Researcher: The target is a bacterial DUF1934 domain-containing protein: MARKVKLTMVDKGELGHIYPQTVVYNVGKRNYLLAEDEEGNYLIKPVYENGTLGENIVSKKFGCYYDIIQAAYDDVTATTYICAVSLAGKTMEVYATTTLGLVSRFEFDYVIDDRKTFNFFFIEGRLYVYQGGEDANGKYTVTSIRVTEE

The starting nanobody, numbered sequentially along its chain, is: EVQLVESGGGVVQPGGSLRLSCAASGFTISKYDMYWYRQAAGIERELIAAISHDDDTQYVDSVKGRFTISRDNSENTMYLQMNSLRAEDTGLYYCARSPFGFDGAPGPEYFASWGQGTLVTVSS

Predicted starting complex, target first:
């Protein structure tokens, strides 16, 4: 019995610029593409139910270029977060998302120098980041990120 | 006990102005992102304005240039100045606080604690 995968192109186009960092995220049932260029300028486009991209709803600039941008979903708050890492800046930022774009922002100066891989995830409303290196021994850490008073 | 109380709604003619207030208690508004939502009859609540803890503001296109979100940290109160009001601005207006907290505490209160809202009616 043969297995098949059907591929259908539903959209194509040009962004007019190079965007090395892209991520798709949702706010409720609405989907969005965030794309960052090499200078830290970013755009956000809606992604429609048929998979096509709409016009930009956001065109803004981050404080720096982020080498890694990921989406992490927190089911406790029903909120998708955009989690970004700048290797050169040795900083991380986390933004809450809304239908208007990126709203809430926390910045952390916590990047281990020899780490190049990062993954953000929520467990029970708590945010964690995996940081892995490119060394032969595969060194890694997992860090809990918490907002406290003060 | 986090509480948000909306006020300042009323009946106004098209082109008129209103200022809505959102009095906060149980937390310091300067530490959070704050939001205004509106709900017209038969429609889901729509986020229309946001102000970040860094005072950056965002608006949905239909209100940009007409509405201004602001806050007074000394009064722990957020405002929505609404100018050039239109019929489509009619609805219940609600304020909300960001769900911001990575401390592991379930915090549905900012999603589950919608108040009564304040009614804005724009009619000729």
């Amino acid at each position: 019995m043969a297995r098949k995968v059907k591929l259908t192109m539903v959209d194509k186009g040009e962004l007019g610029h190079i965007y090395p960092q892209t991520v798709v995220y949702n706010v409720g049932k609405r989907n969005y593409l965030l794309a960052e260029d090499e200078e830290g300028n970013y755009l956000i486009k809606p992604v429609y139910e048929n998979g096509t991209l709409g016009e930009n709803i956001v065109s803004k600039k981050f404080g720096c270029y982020y080498d890694i941008i990921q989406a992490a979903y927190d089911d406790v708050t029903a909120t998708t977060y955009i989690c970004a890492v700048s290797l050169a800046g040795k900083t991380m930022e986390v933004y809450a998302t809304t239908t208007l774009g990126l709203v809430s922002r926390f910045e952390f100066d916590y990047v281990i120098d020899d780490r190049k891989t990062f993954n953000f995830f929520f467990i029970e409303g708590r945010l964690y980041v995996y940081q892995g290196g490119e060394d032969a021994n595969g060194k890694y850490t997992v860090t809990s990120i918490r907002v406290t008073e003060e | 006990e986090v509480q948000l109380v909306e006020s300042g709604g009323g009946v106004v003619q098209p082109g008129g102005s209103l200022r809505l207030s959102c009095a906060a208690s149980g937390f310091t508004i300067s530490k959070y992102d704050m939001y205004w939502y509106r709900q017209a009859a038969g429609i889901e609540r729509e986020l229309i304005a946001a102000i970040s803890h860094d005072d950056d503001t965002q608006y949905v296109d239909s209100v940009k240039g007409r509405f201004t979100i602001s806050r007074d940290n000394s009064e722990n109160t957020m405002y929505l100045q609404m100018n050039s009001l239109r019929a489509e601005d009619t609805g219940l207006y609600y304020c909300a606080r960001s769900p911001f907290g990575f401390d592991g505490a379930p915090g549905p209160e900012y999603f589950a604690s919608w108040g009564q809202g304040t009614l804005v009616t724009v009619s000729s």

Every structure and every shift in binding here comes from prediction, not measurement.

Does H53->R + F102->E in the binder compromise binding relative to the starting template?

Modeller: Yes, predicted binding suffers badly. H53 hydrogen-bonds to the backbone of target R105, while F102 nestles among target Y81, V94, F106, F122, L127, I145 and V147. The mutant has no reliable pose. Burying a charge in that hydrophobic pocket is a likely cause, though the two changes aren't separated.

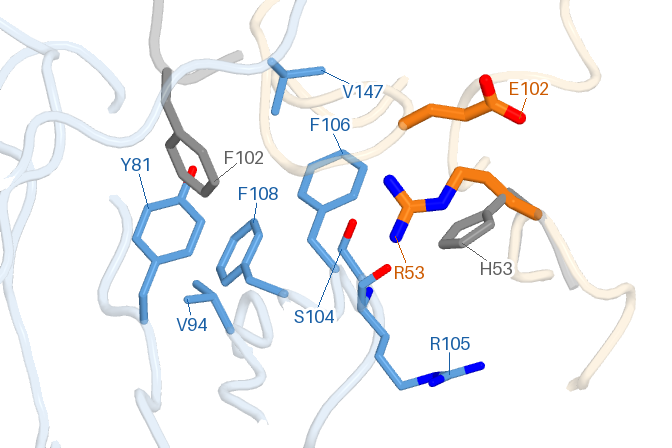
F102->E + H53->R laid onto the template's pose, with old side chains gray, new ones orange and target residues, including Y81, R105 and F106, blue. In every panel, a dashed line is a polar contact in that particular model; the text follows the consensus of the predictions, so the two can differ.

Researcher: Characterise the binding outcome of D33->I + Y35->S.

Modeller: Severely impaired binding is predicted. In CDR1, D33 hydrogen-bonds to target S104, and Y35 rests against target T98 and V103. The mutant can't be placed confidently. Isoleucine's side chain cannot hydrogen-bond and serine lacks the ring's reach, so either could be responsible.

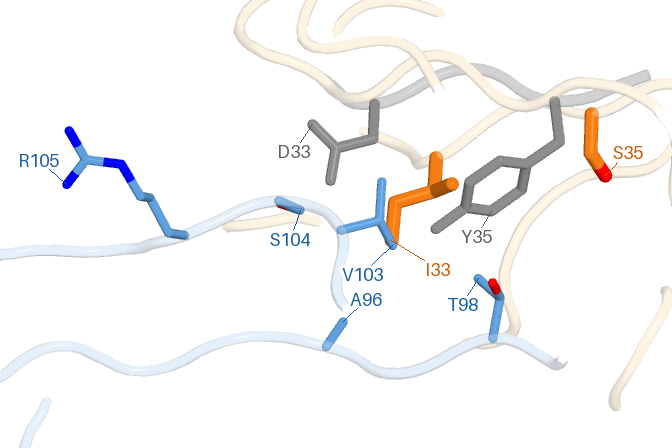
D33->I + Y35->S beside target T98, V103 and S104.

Researcher: Does Q58->L cost us anything in binding?

Modeller: Yes, much of the predicted binding is lost. Q58 in CDR2 lies against target L100 and hydrogen-bonds to the backbone of target L102. With leucine the pose is uncertain, suggesting that this particular template depends on that bond.

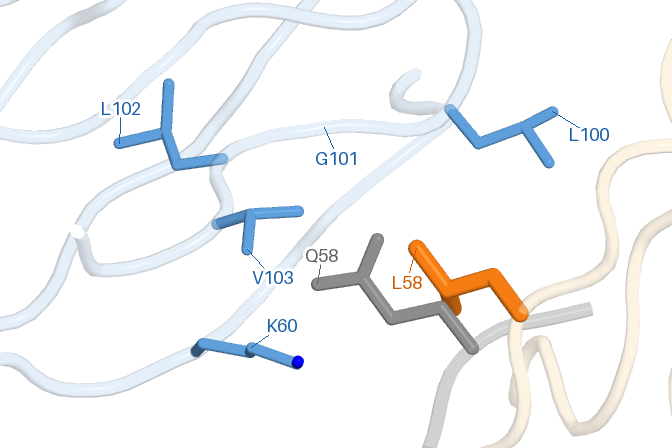
Q58->L near target K60, L100 and L102.

Researcher: Does A50->D compromise binding?

Modeller: Yes, heavily, in the prediction. A50 only grazes target L100 and V103, and aspartate yields no dependable pose. A carboxylate probably sits poorly beside those nonpolar side chains.

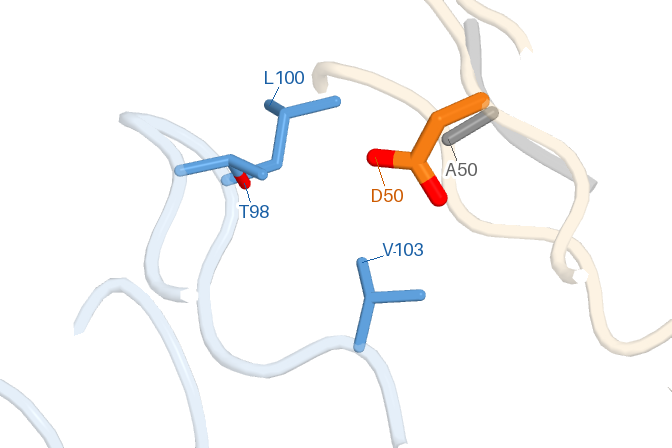
A50->D with target T98, L100 and V103.

Researcher: How would you characterise G104->E?

Modeller: Modelled binding is greatly impaired. G104 in CDR3 brushes target E124, G125 and R126. Repulsion from E124 is plausible, but the mutant's placement is too uncertain to show it.

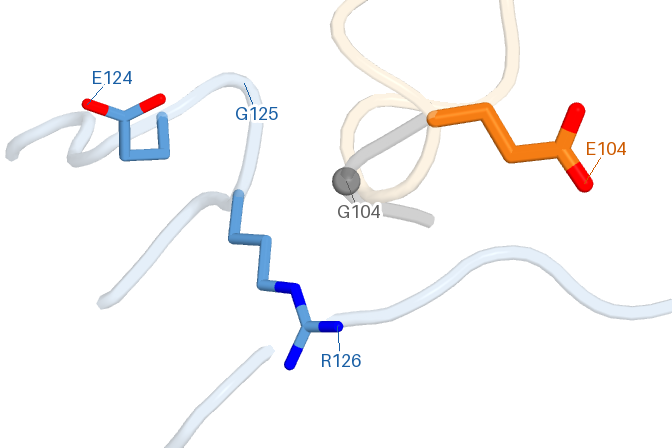
G104->E laid onto the template's pose, beside target E124, G125 and R126.

Researcher: Is there a cost to Y59->F + F102->M?

Modeller: Yes, predicted binding drops. Y59 has only a glancing contact with target L100, whereas F102 occupies the pocket. No trustworthy pose emerges. Flexible methionine may fill that space less well than a ring, though either change could contribute.

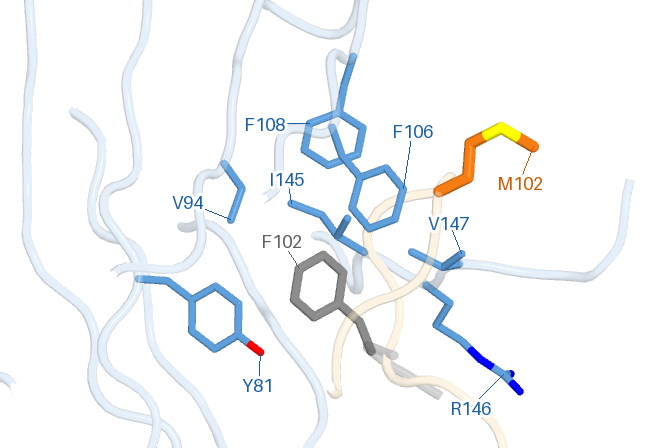
F102->M laid onto the template's pose, among target Y81, V94, F106 and V147.

Researcher: Does S52->V + S98->E compromise binding?

Modeller: No, it's a predicted improvement, and it becomes the template. S52 scarcely reaches target V103, while valine packs against it. S98 has no steady partner, but the longer glutamate contacts target S104 and hydrogen-bonds to it. These gains seem to outweigh the packing lost by binder D33 on target V103 and S104, and by binder P99 on target T77.

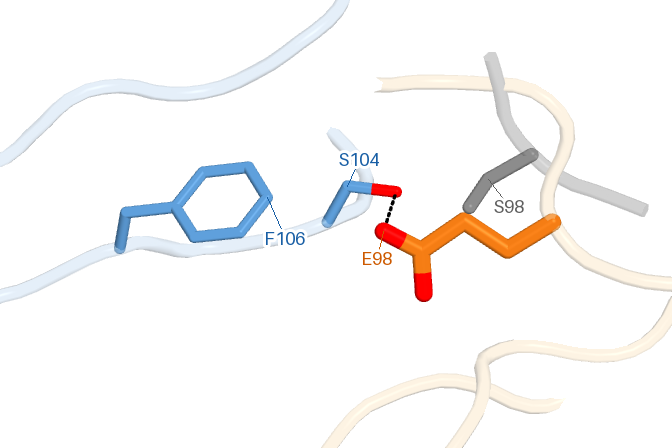
S98->E beside target S104 and F106.

Researcher: Characterise the outcome of D33->L + Q58->L + Y59->V + F102->L.

Modeller: Computed binding is sharply impaired, with no reliable pose. Leucines cannot reproduce the hydrogen bonds from D33 to target S104 or from Q58 to target L102. The pocket also loses its aromatic occupant, and binder position 59 loses its ring near target L100. The blame can't be apportioned.

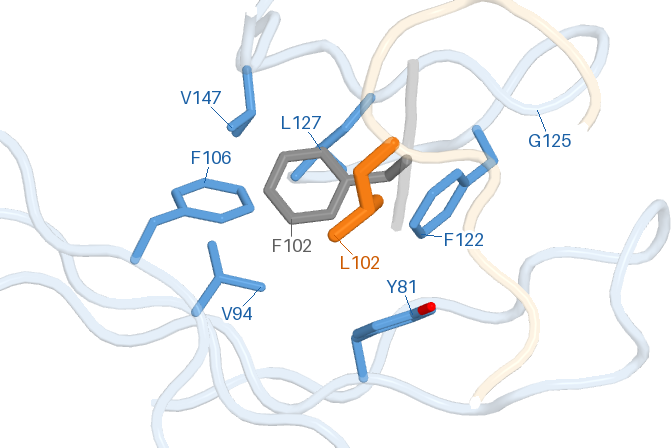
F102->L among target Y81, V94, F106, F122 and L127.

Researcher: Does H53->R + Q58->L + G104->R + Y110->R cost us anything?

Modeller: No, it gains predicted binding, and all four changes enter the template. R53 hydrogen-bonds to the backbone of target R105, which H53 by now only skims. L58 keeps the contact with target L100 but gives up the bond to L102. R104 has no steady partner where glycine brushes target G125 and R126, and R110 reaches target V76 where tyrosine has no lasting contact.

Elsewhere, binder D103 gains a salt bridge to target R146. At target S104, binder D33 regains packing while binder E98 loses its hydrogen bond. No single change earns the credit, but Q58->L, harmful alone earlier, is accommodated in this company.

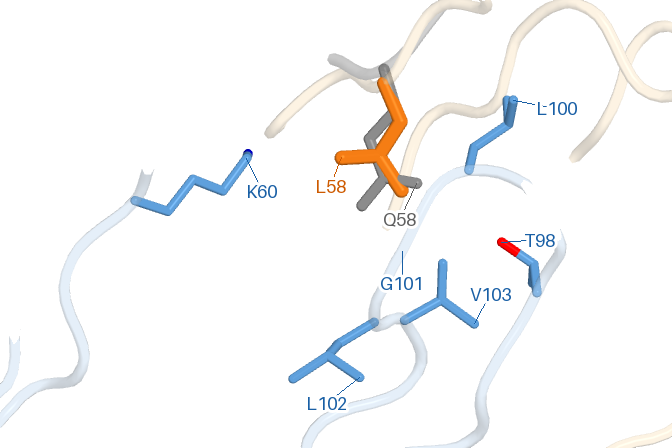
Q58->L with target K60, L100 and L102.

Researcher: Does Y59->F alone compromise binding?

Modeller: No, it's predicted to match the template, which keeps tyrosine. Either ring just grazes target L100, so the hydroxyl seems dispensable. That points to F102->M in the earlier pair, although the template differs.

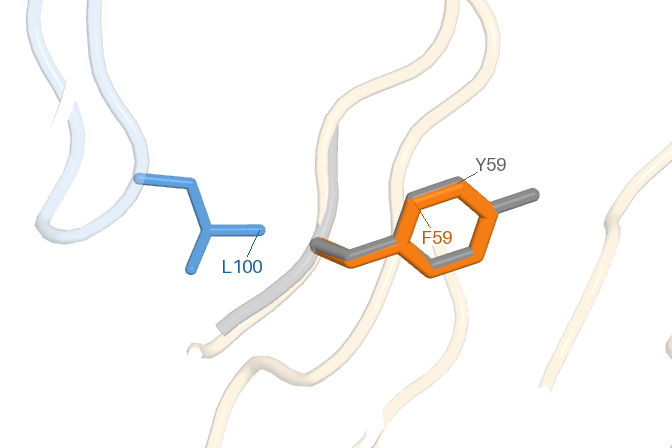
Y59->F beside target L100.

Researcher: What is the binding outcome of F100->I?

Modeller: Essentially unchanged in the prediction, so F100 stays. Phenylalanine lies against target A96 and F106, while isoleucine meets target E149 instead. Those ring contacts appear replaceable.

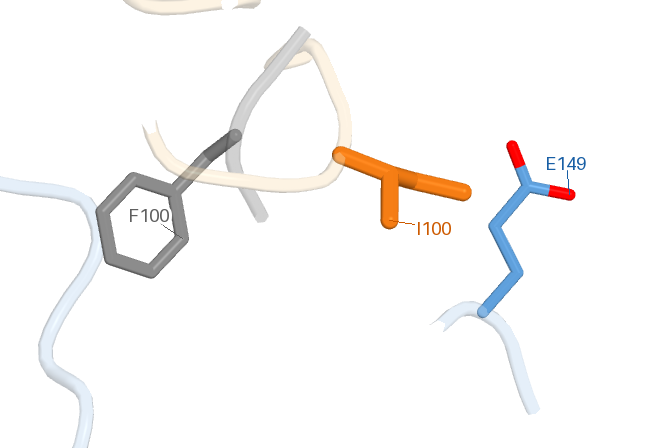
F100->I near target E149, with the old binder laid onto the new pose.

Researcher: Do we lose any binding with G101->K?

Modeller: No, modelled binding holds, and the template stays. Slight contact with target Y81 becomes a hydrogen bond from the binder's backbone, while binder D33 stops packing against target S104. The two effects may cancel.

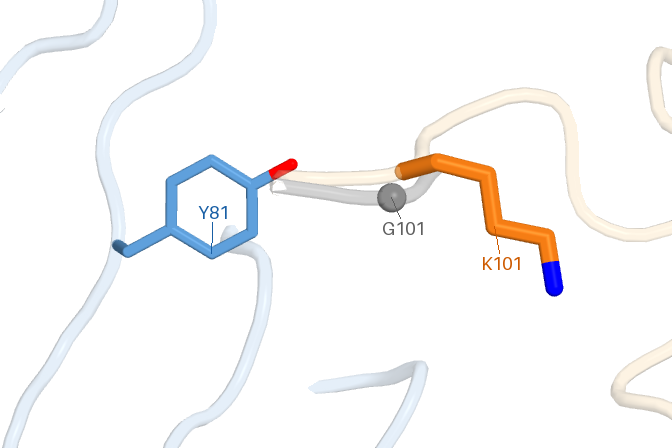
G101->K beside target Y81.

Researcher: Does Y35->R compromise binding?

Modeller: Yes, it's expected to weaken it. Y35 lightly touches target T98, V103 and S104, and arginine keeps only the faint contacts with T98 and V103. It may be bringing an unpaired charge to an uncharged patch.

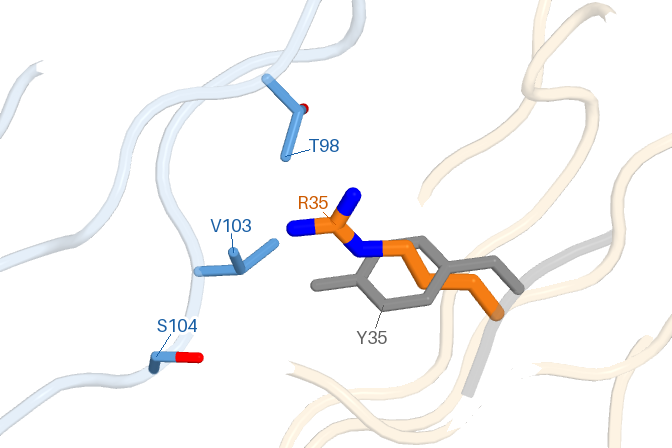
Y35->R near target T98, V103 and S104.

Researcher: Characterise the outcome of P99->G.

Modeller: Predicted binding improves, and glycine joins the template. Neither residue contacts the target steadily. Binder L58 gains packing on target K60, while binder D33 loses packing and a hydrogen bond at target S104, keeping its bond to the backbone there. The contacts don't clearly explain the gain; glycine might let CDR3 settle more comfortably.

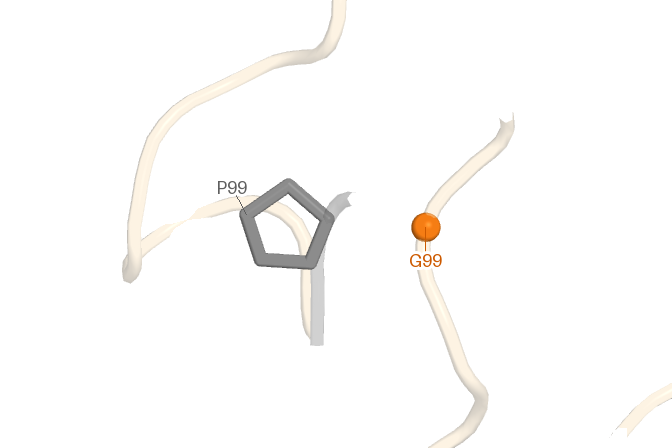
P99->G, with no target residue close enough to be drawn.

Researcher: Does the reversion V52->S cost us anything?

Modeller: Yes, a large loss is predicted. Valine's packing against target V103 dwindles to a light touch, and the pose shifts. This isolates position 52 and suggests that its hydrophobic contact helps seat the binder.

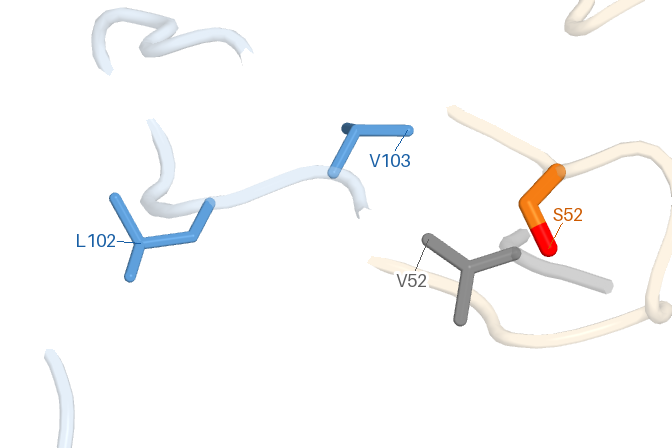
V52->S beside target L102 and V103.

Researcher: Does R53->Y + L58->Q compromise binding?

Modeller: Yes, computed binding is weaker. Tyrosine loses the bond to the backbone of target R105, only brushing it and S104. Glutamine recovers its bond to target L102, the pose shifts, and binder F100 gains packing on target A96 and V103. Those gains apparently don't compensate, though neither change is isolated.

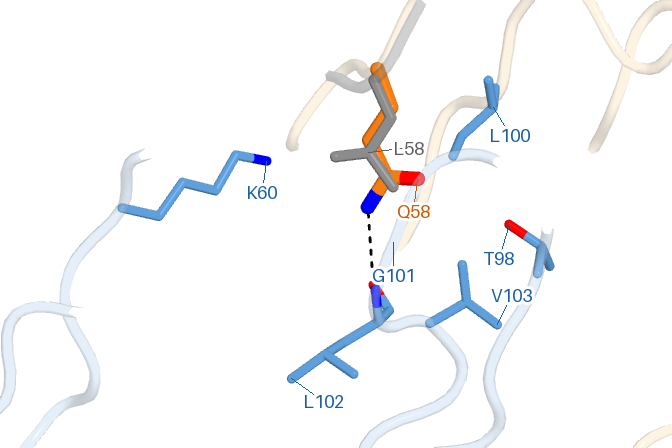
L58->Q near target K60, L100 and L102.

Researcher: Which design is best overall?

Modeller: The template carrying S52->V + H53->R + Q58->L + S98->E + P99->G + G104->R + Y110->R. It has a confidently modelled interface and is predicted to bind far better than the start: EVQLVESGGGVVQPGGSLRLSCAASGFTISKYDMYWYRQAAGIERELIAAIVRDDDTLYVDSVKGRFTISRDNSENTMYLQMNSLRAEDTGLYYCAREGFGFDRAPGPERFASWGQGTLVTVSS

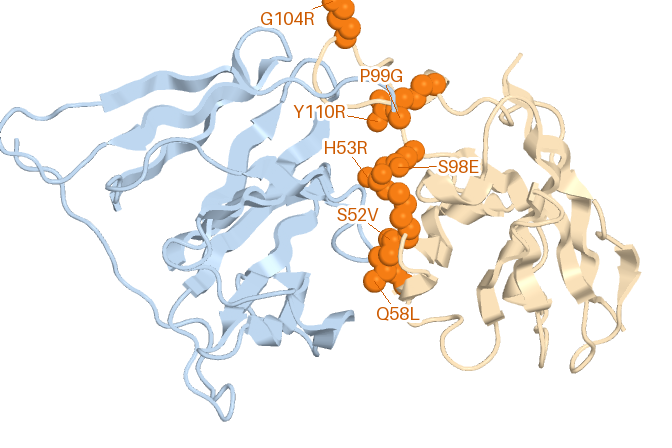
The whole final complex, with the target pale blue, the binder pale orange and side chains that differ from the start as orange spheres.

Researcher: What does this target want from a binder?

Modeller: The predictions favor two hydrophobic anchors: phenylalanine at binder position 102, in the pocket around target Y81, F106 and F122, and valine at 52 against target V103. Binder Y35 also meets V103, while binder L47, L58 and V60 cover target L100.

Around these, the best design has polar partners: binder D33 and E98 for target S104, R53 for the backbone of target R105, and the acidic D56 and D103 for target K60 and R146. Glycine is favored over proline at binder position 99, positions 59, 100 and 101 tolerate the changes tried singly, and the choice at 58 seems to depend on the surrounding sequence.

The predictions argue against acids at binder positions 50 and 104, arginine at 35 and serine at 52. Every mutant replacing D33 or F102 also fares worse, though always alongside other changes.